Interviewer: How does a small helical binder grip a surface where a little exposed hydrocarbon is surrounded by charges of both signs?

Designer: That is the problem at this site on the osmotically inducible protein OsmC, from unclassified Nitrospirota. Burying nonpolar groups is favorable, but a charge that loses its water needs a partner in return. All structures and outcomes here come from a prediction model, not from measurement, and real binding may differ.

Interviewer: The target sequence, possibly one domain of the protein, is: MDEIVEVDVSLDSGMKFIGRDAEGREVVMDAAPEHGGEGAGFKPMALLLISFGTCTAMDAVSIMRKKKQDVARFSIHLKGTRVADHPRVYSKIEVRFVFFGRDLSEEAARRSVELSQEKYCSVGGMLRKAVPIDIKVETRPG

The starting binder is: QSPARRAYEAVDDRLLRLYLDHRHYSEAGGDKRIVEQFESTIKQLEVIHDALKAIVEAEEAEEARR

A model of the two together, with the target as the first chain:
Amino acid sequence: MDEIVEVDVSLDSGMKFIGRDAEGREVVMDAAPEHGGEGAGFKPMALLLISFGTCTAMDAVSIMRKKKQDVARFSIHLKGTRVADHPRVYSKIEVRFVFFGRDLSEEAARRSVELSQEKYCSVGGMLRKAVPIDIKVETRPG
Amino acid sequence: QSPARRAYEAVDDRLLRLYLDHRHYSEAGGDKRIVEQFESTIKQLEVIHDALKAIVEAEEAEEARR
Repeated sequence: MDEIVEVDVSLDSGMKFIGRDAEGREVVMDAAPEHGGEGAGFKPMALLLISFGTCTAMDAVSIMRKKKQDVARFSIHLKGTRVADHPRVYSKIEVRFVFFGRDLSEEAARRSVELSQEKYCSVGGMLRKAVPIDIKVETRPG
Repeated sequence: QSPARRAYEAVDDRLLRLYLDHRHYSEAGGDKRIVEQFESTIKQLEVIHDALKAIVEAEEAEEARR
């Protein structure tokens, strides 16, 4: 049976919008001052990148934990290049995974990211149909 | 590449995929019986995975002594 996911987006004031999930969790979005906002929240295109980064990071980190890798810290960095013409879509997304820990397996890190990107990251699966995505994976001590 | 290493790598790949299948299904509020089937299958494969790992390590230790 297909899963249904519902969210609501409501105008709060000015150009500030509040997104809510079914459990009542909130995210704040706003426009930049030069576009009529107050910069009080995420721009939609930035939130898209954050959603993508979180989706694929959850897969990769879960695999590393199952493989008994002692990941002390983790970060993921995303850079999206937008075209100049409307609707100013991303023409390229660059993603850099960084796993921090003692004696991490570089192969395990690479494999965890590859598996996420191959099949399991839902956001990546949608985005890859529309925009090239370049992946880099790093492991670092501590 | 030895047959044991080939088998180990195949089981390892299958196990990693099951870890993600299980996580994604469970996050969607999946049927408890199916979640339990994932967990049972994972446990069985982990036993095989550990046994194959031990065989591969023994083979590599033997080769290192030569």

Each design is compared with the incumbent, the best so far. What happens with the binder replacements Asp13 to Trp and Leu20 to Ala?

Designer: Predicted affinity decreases. In the starting complex, the binder's first helix supplies the interface: Asp13 forms a salt bridge with the target's Arg111, and Leu20 nestles against the target's Asp59, Ile63, Leu115 and Tyr120. Tryptophan has no charge to offer, and alanine reaches much less far. The design cannot be placed reliably, and either loss could be responsible.

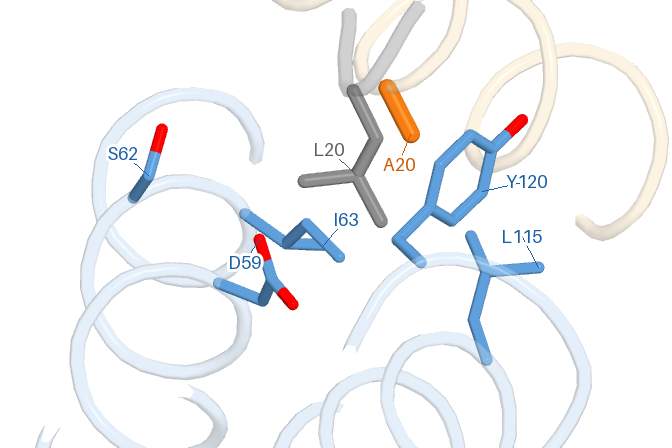
Leu20 to Ala near the target's Asp59, Ile63, Leu115 and Tyr120, with the old side chain gray, the new one orange and target residues blue. Throughout, dashed lines are the polar contacts of just the one model drawn; the discussion ignores those that don't recur across predictions.

Interviewer: What about Arg17 to Leu, Leu20 to Gln and Arg23 to Gln?

Designer: These are predicted to impair binding. Arg17 had paired with the target's Glu118 and rested on its Leu115, while Arg23 paired with its Asp59 and hydrogen-bonded to its Ser62. Both charges go, and a polar amide replaces the central leucine. No dependable binding geometry emerges to separate those effects.

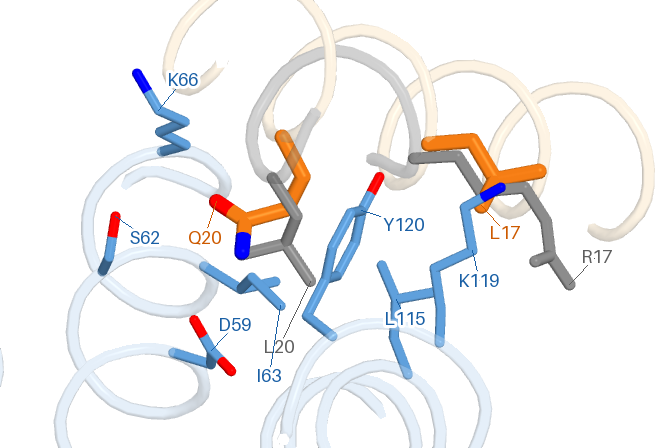
Leu20 to Gln and Arg17 to Leu near the target's Asp59, Ile63, Leu115 and Tyr120.

Interviewer: And His24 to Tyr?

Designer: The modelled interface improves. Histidine already hydrogen-bonded to the target's Asp59 and lay against its Tyr120. Tyrosine does the same, but also presses against Asp59 and hydrogen-bonds to the backbone of Tyr120. Its longer ring and hydroxyl seem to fit better, even though the binder's Tyr19 loses contact with the target's Ile63. This becomes the incumbent.

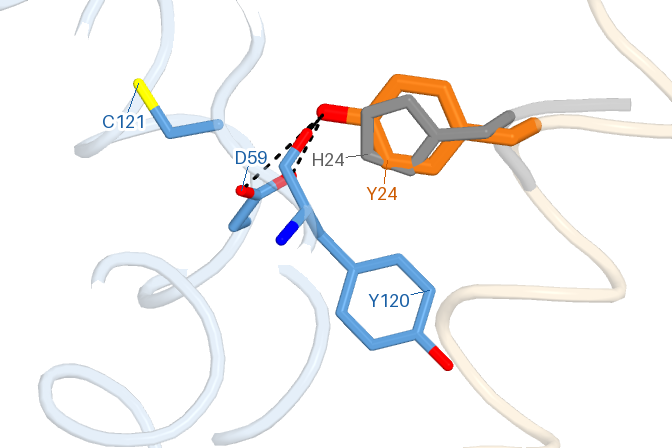
His24 to Tyr near the target's Asp59, Tyr120 and Cys121.

Interviewer: How does it respond to Tyr19 to Asp with Tyr24 to Arg?

Designer: The pair is predicted to destabilize the complex severely. Tyr19 had leaned on the target's Lys66, and Tyr24 linked its Asp59 and Tyr120. The new charges look complementary to that lysine and aspartate, yet the binder's position becomes uncertain. I suspect they cannot substitute for the packing of the rings.

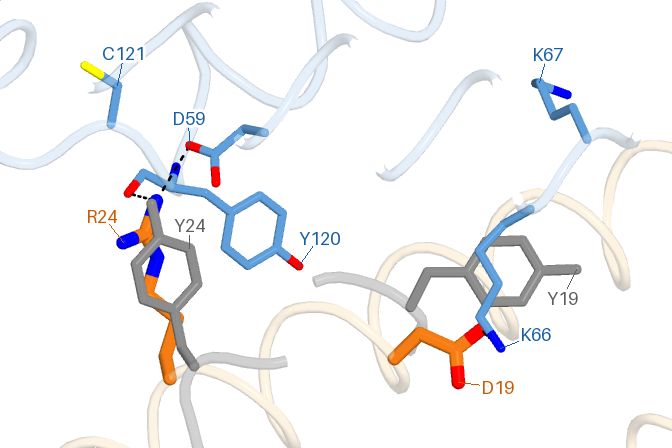
Tyr24 to Arg and Tyr19 to Asp near the target's Asp59, Lys66, Lys67 and Tyr120.

Interviewer: What does Ser40 to Ala do?

Designer: Predicted affinity is essentially unchanged. Position 40 lies in the binder's second helix, and neither side chain has lasting contact with the target. The incumbent keeps its serine.

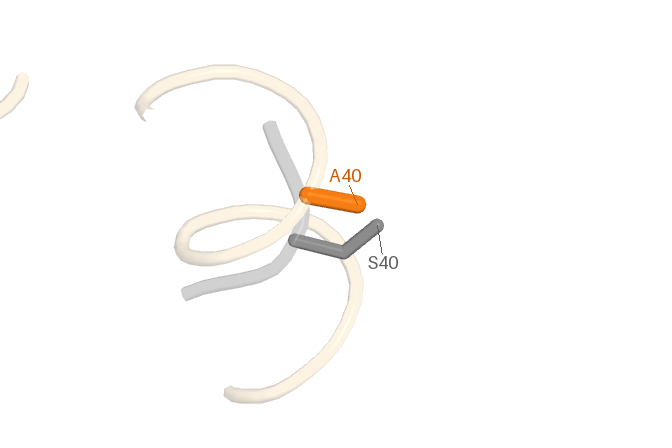
Ser40 to Ala, with no target residue near enough to draw.

Interviewer: Take Tyr8 to Phe, Glu9 to Lys and Leu20 to Glu.

Designer: The modelled interface deteriorates sharply. Tyr8 only grazed the target's Lys67, and Glu9 sat near its Glu107, where lysine might relieve repulsion. But glutamate at 20 would bring a charge onto a largely nonpolar patch, next to the target's acidic Asp59. That is my main suspect, although no trustworthy arrangement is available to confirm it.

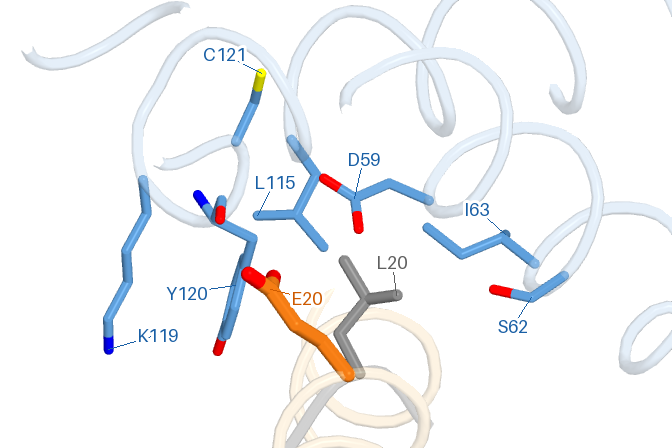
Leu20 to Glu, laid onto the earlier design's pose, near the target's Asp59, Ile63, Leu115 and Tyr120.

Interviewer: And Leu20 to Phe with Asp21 to Glu?

Designer: Together they are predicted to impair binding, and the docking is again uncertain. Phenylalanine is nonpolar, but broader and stiffer than leucine. Asp21 had touched and hydrogen-bonded to the target's Tyr120, and glutamate carries the same charge farther out. Shape may matter as much as chemical class at either position.

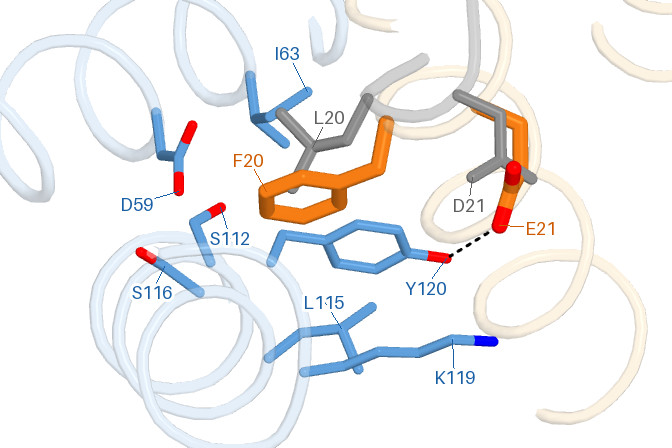
Leu20 to Phe and Asp21 to Glu near the target's Ile63, Leu115, Lys119 and Tyr120.

Interviewer: What comes of Tyr24 to Trp with Ala28 to Val?

Designer: Predicted affinity decreases steeply. Tryptophan is bulkier and lacks the hydroxyl, so it may not reproduce tyrosine's bonds to the target's Asp59 and Tyr120. Ala28 merely brushed the target's Glu3, but valine suits a helix less well and could contribute. The model finds no convincing placement.

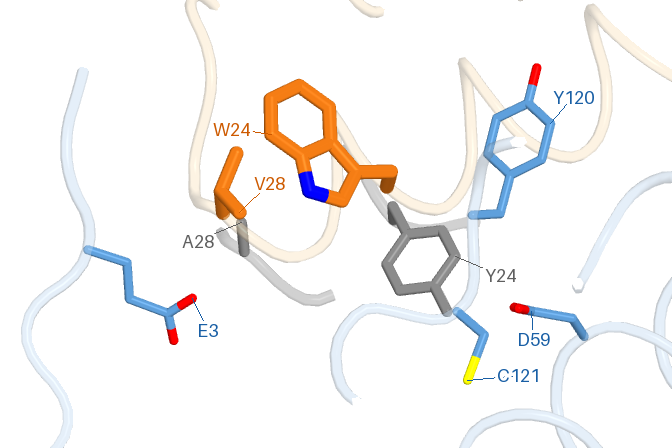
Tyr24 to Trp and Ala28 to Val near the target's Glu3, Asp59 and Tyr120.

Interviewer: How about Ile34 to Val?

Designer: The modelled interface neither improves nor deteriorates appreciably. This trims a methyl group from a second-helix residue that engages the target neither before nor after. The incumbent stays.

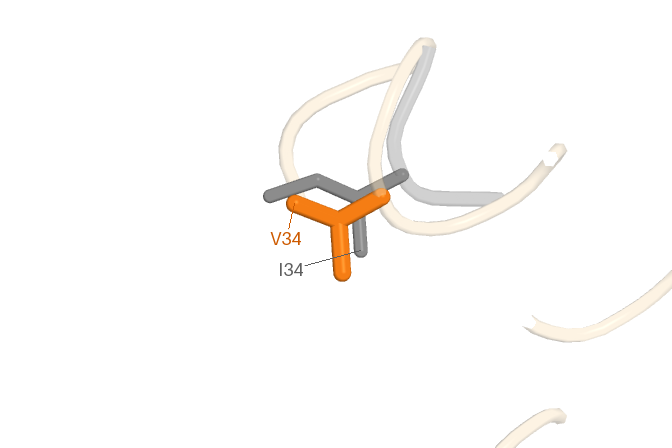
Ile34 to Val, with no target residue within drawing range.

Interviewer: And Ile34 to Val together with Val35 to Ile and His49 to Asp?

Designer: This combination is predicted to stabilize the complex. His49 hardly reached the target's Lys67, whereas aspartate forms a salt bridge with it, and the binder's Tyr19 now rests on that lysine too. Positions 34 and 35 make no regular target contact. The new charge pair is a plausible explanation, though Asp49 is not tested separately. All three replacements enter the incumbent.

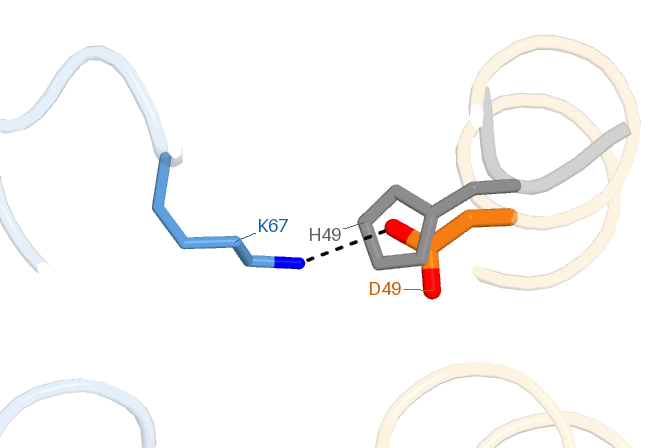
His49 to Asp beside the target's Lys67.

Interviewer: What follows from Lys32 to Pro and Phe38 to Tyr?

Designer: Predicted affinity holds about level. Both positions are in the second helix, with no persistent target contact in either design. Neither replacement is kept.

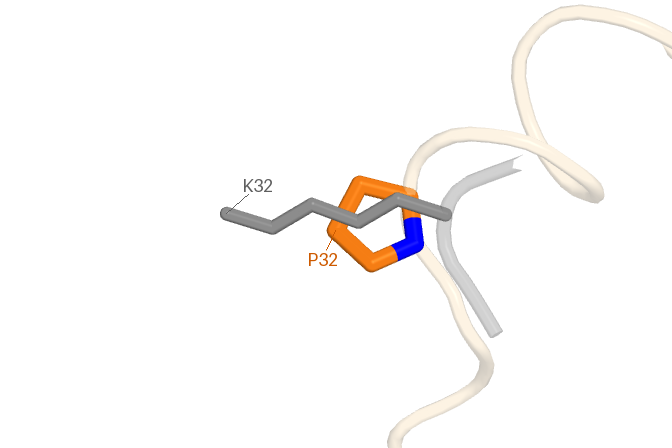
Lys32 to Pro, with no target residue close enough to show.

Interviewer: Consider Asp12 to Phe and Asp49 to Phe.

Designer: They are predicted to impair binding badly. Both aspartates had paired with the target's Lys67, and Asp12 also with its Arg111. Phenyl rings cannot form those salt bridges, and the binder no longer docks in a well-defined way. This basic region appears to prefer acidic partners to extra hydrocarbon.

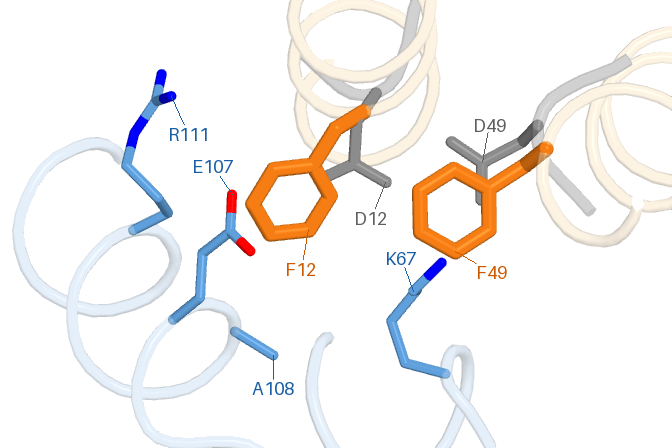
Asp12 to Phe and Asp49 to Phe near the target's Lys67, Glu107 and Arg111.

Interviewer: What about Arg5 to Gln, Tyr8 to Asp and Arg17 to Gln?

Designer: Here predicted affinity decreases greatly. Position 5 loses its salt bridge to the target's Glu107, and position 8 its faint contacts. Gln17 still touches the target's Leu115, keeps the backbone hydrogen bond with its Tyr120 and gains a hydrogen bond to its Lys119, but gives up the pairing with its Glu118. The bridge between the binder's Asp49 and the target's Lys67 also disappears. The lost salt bridges probably outweigh the relief of like charges near the target's Lys119 and Glu107.

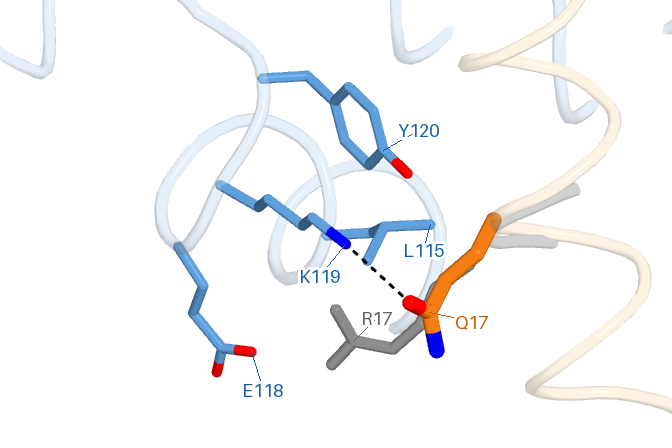
Arg17 to Gln near the target's Leu115, Glu118, Lys119 and Tyr120.

Interviewer: And His22 to Gln with Glu36 to Asp?

Designer: The design is predicted to improve binding and becomes the incumbent. Position 22 only skims the target's Lys66 with either side chain, and position 36 has no stable contact. The contacts do not explain the gain.

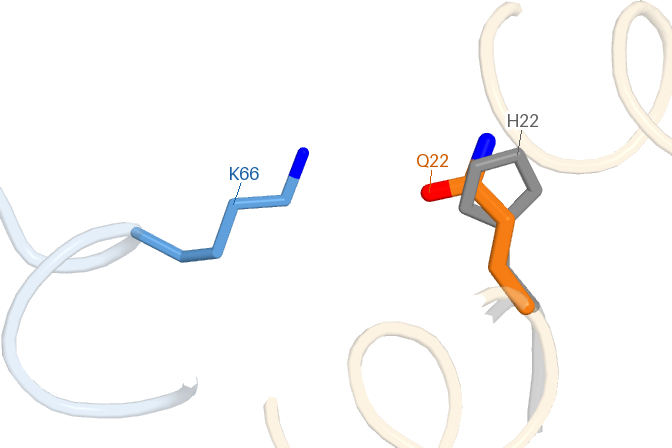
His22 to Gln beside the target's Lys66.

Interviewer: What does Tyr24 to His do in this setting?

Designer: The modelled interface deteriorates. Histidine retains the hydrogen bond to the target's Asp59 and the contact with its Tyr120, but loses the packing on Asp59 and the bond to the Tyr120 backbone. The binder's Leu16 also parts from the target's Arg111. This single reversal supports tyrosine's advantage, so Tyr24 stays.

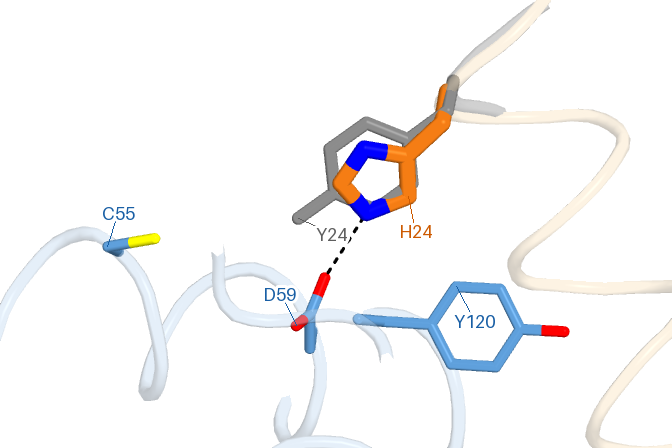
Tyr24 to His near the target's Cys55, Asp59 and Tyr120.

Interviewer: How do Asp13 to Asn and Glu39 to Gln fare?

Designer: They are predicted to destabilize the complex. Asn13 offers the target's Arg111 a neutral hydrogen bond in place of a salt bridge, while position 39 still just grazes its Lys66. The binder's Asp12 picks up the pairing with Arg111, but Arg17 loses the target's Glu118, and Tyr24 its bond to the target's Tyr120 backbone. Removing these charges may shift how the whole helix sits.

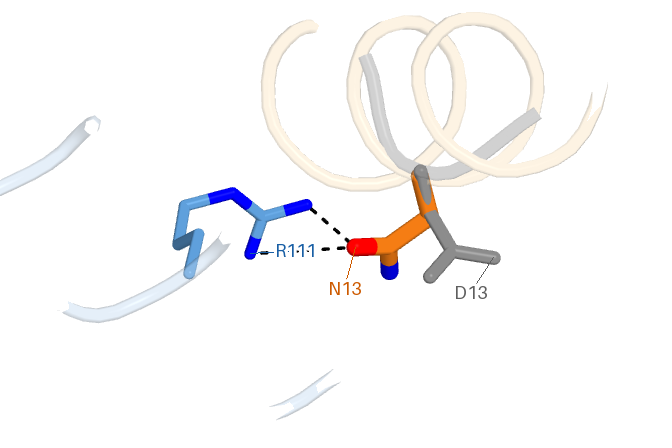
Asp13 to Asn beside the target's Arg111.

Interviewer: What about Val47 to Pro and Glu57 to Asp?

Designer: Predicted affinity increases, and both join the incumbent. Neither position holds on to the target, before or after, so the contacts give no reason. Proline tends to kink a helix and might alter the second helix's shape, but that is speculation.

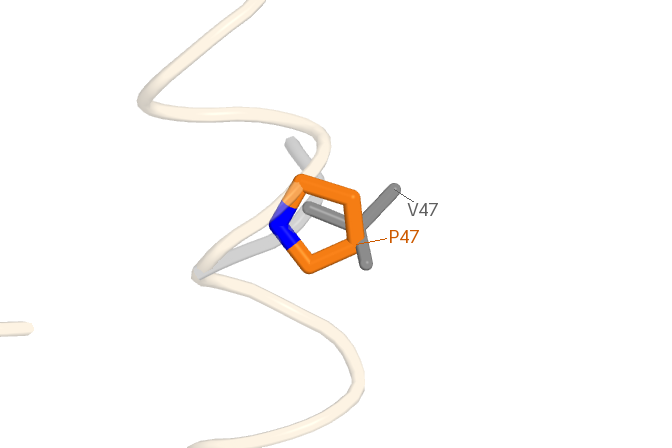
Val47 to Pro, with no target residue near enough to appear.

Interviewer: And Glu9 to Gln with Asp21 to Ser?

Designer: The modelled interface deteriorates markedly. Gln9 removes an apparent repulsion with the target's Glu107 but makes no firm contact. Ser21 still hydrogen-bonds to the target's Tyr120, yet no longer packs against it. A hydrogen bond alone may be insufficient there, although the two replacements cannot be disentangled. The incumbent stands.

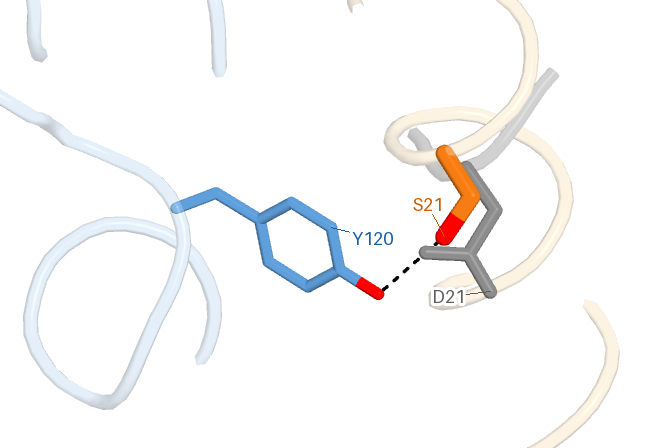
Asp21 to Ser beside the target's Tyr120.

Interviewer: Which design is best overall?

Designer: The one carrying His22 to Gln, His24 to Tyr, Ile34 to Val, Val35 to Ile, Glu36 to Asp, Val47 to Pro, His49 to Asp and Glu57 to Asp. Its interface is confidently modelled, and its predicted binding is far better than at the start.

Its sequence is: QSPARRAYEAVDDRLLRLYLDQRYYSEAGGDKRVIDQFESTIKQLEPIDDALKAIVDAEEAEEARR

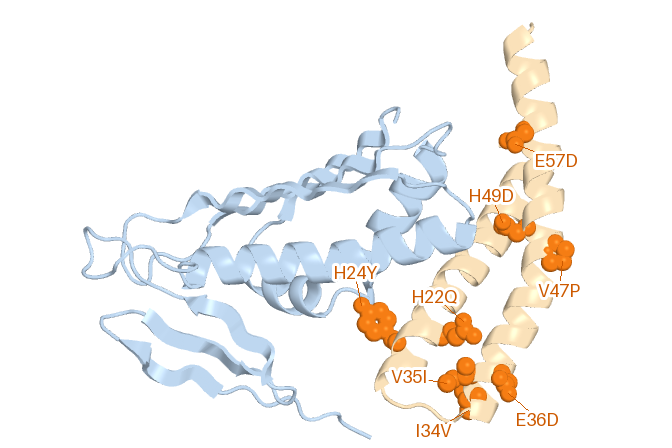
The whole final complex, with the target pale blue, the binder pale orange and side chains that differ from the start as orange spheres.

Interviewer: What does this target want from a binder?

Designer: The predictions favor a helix that lays Leu16 and Leu20 against the target's Ile63, with Leu20 also reaching its Leu115 and Tyr120. Beside them, the binder's Tyr24 links the target's Asp59 and Tyr120, the best isolated preference here. Asp21 also holds the target's Tyr120, and Tyr19 rests on its Lys66 and Lys67.

Around that core, they favor matched charges. The binder's Asp12 and Asp49 face the target's Lys67, and Asp13 its Arg111. The binder's Arg5, Arg17 and Arg23 meet the target's Glu107, Glu118 and Asp59, respectively.

Most of this evidence comes from combined replacements, but it argues against making position 20 smaller, bulkier or polar, exchanging the tyrosines for charged residues, altering Tyr24 or Asp21, or sacrificing salt bridges to add hydrocarbon or relieve a nearby like charge.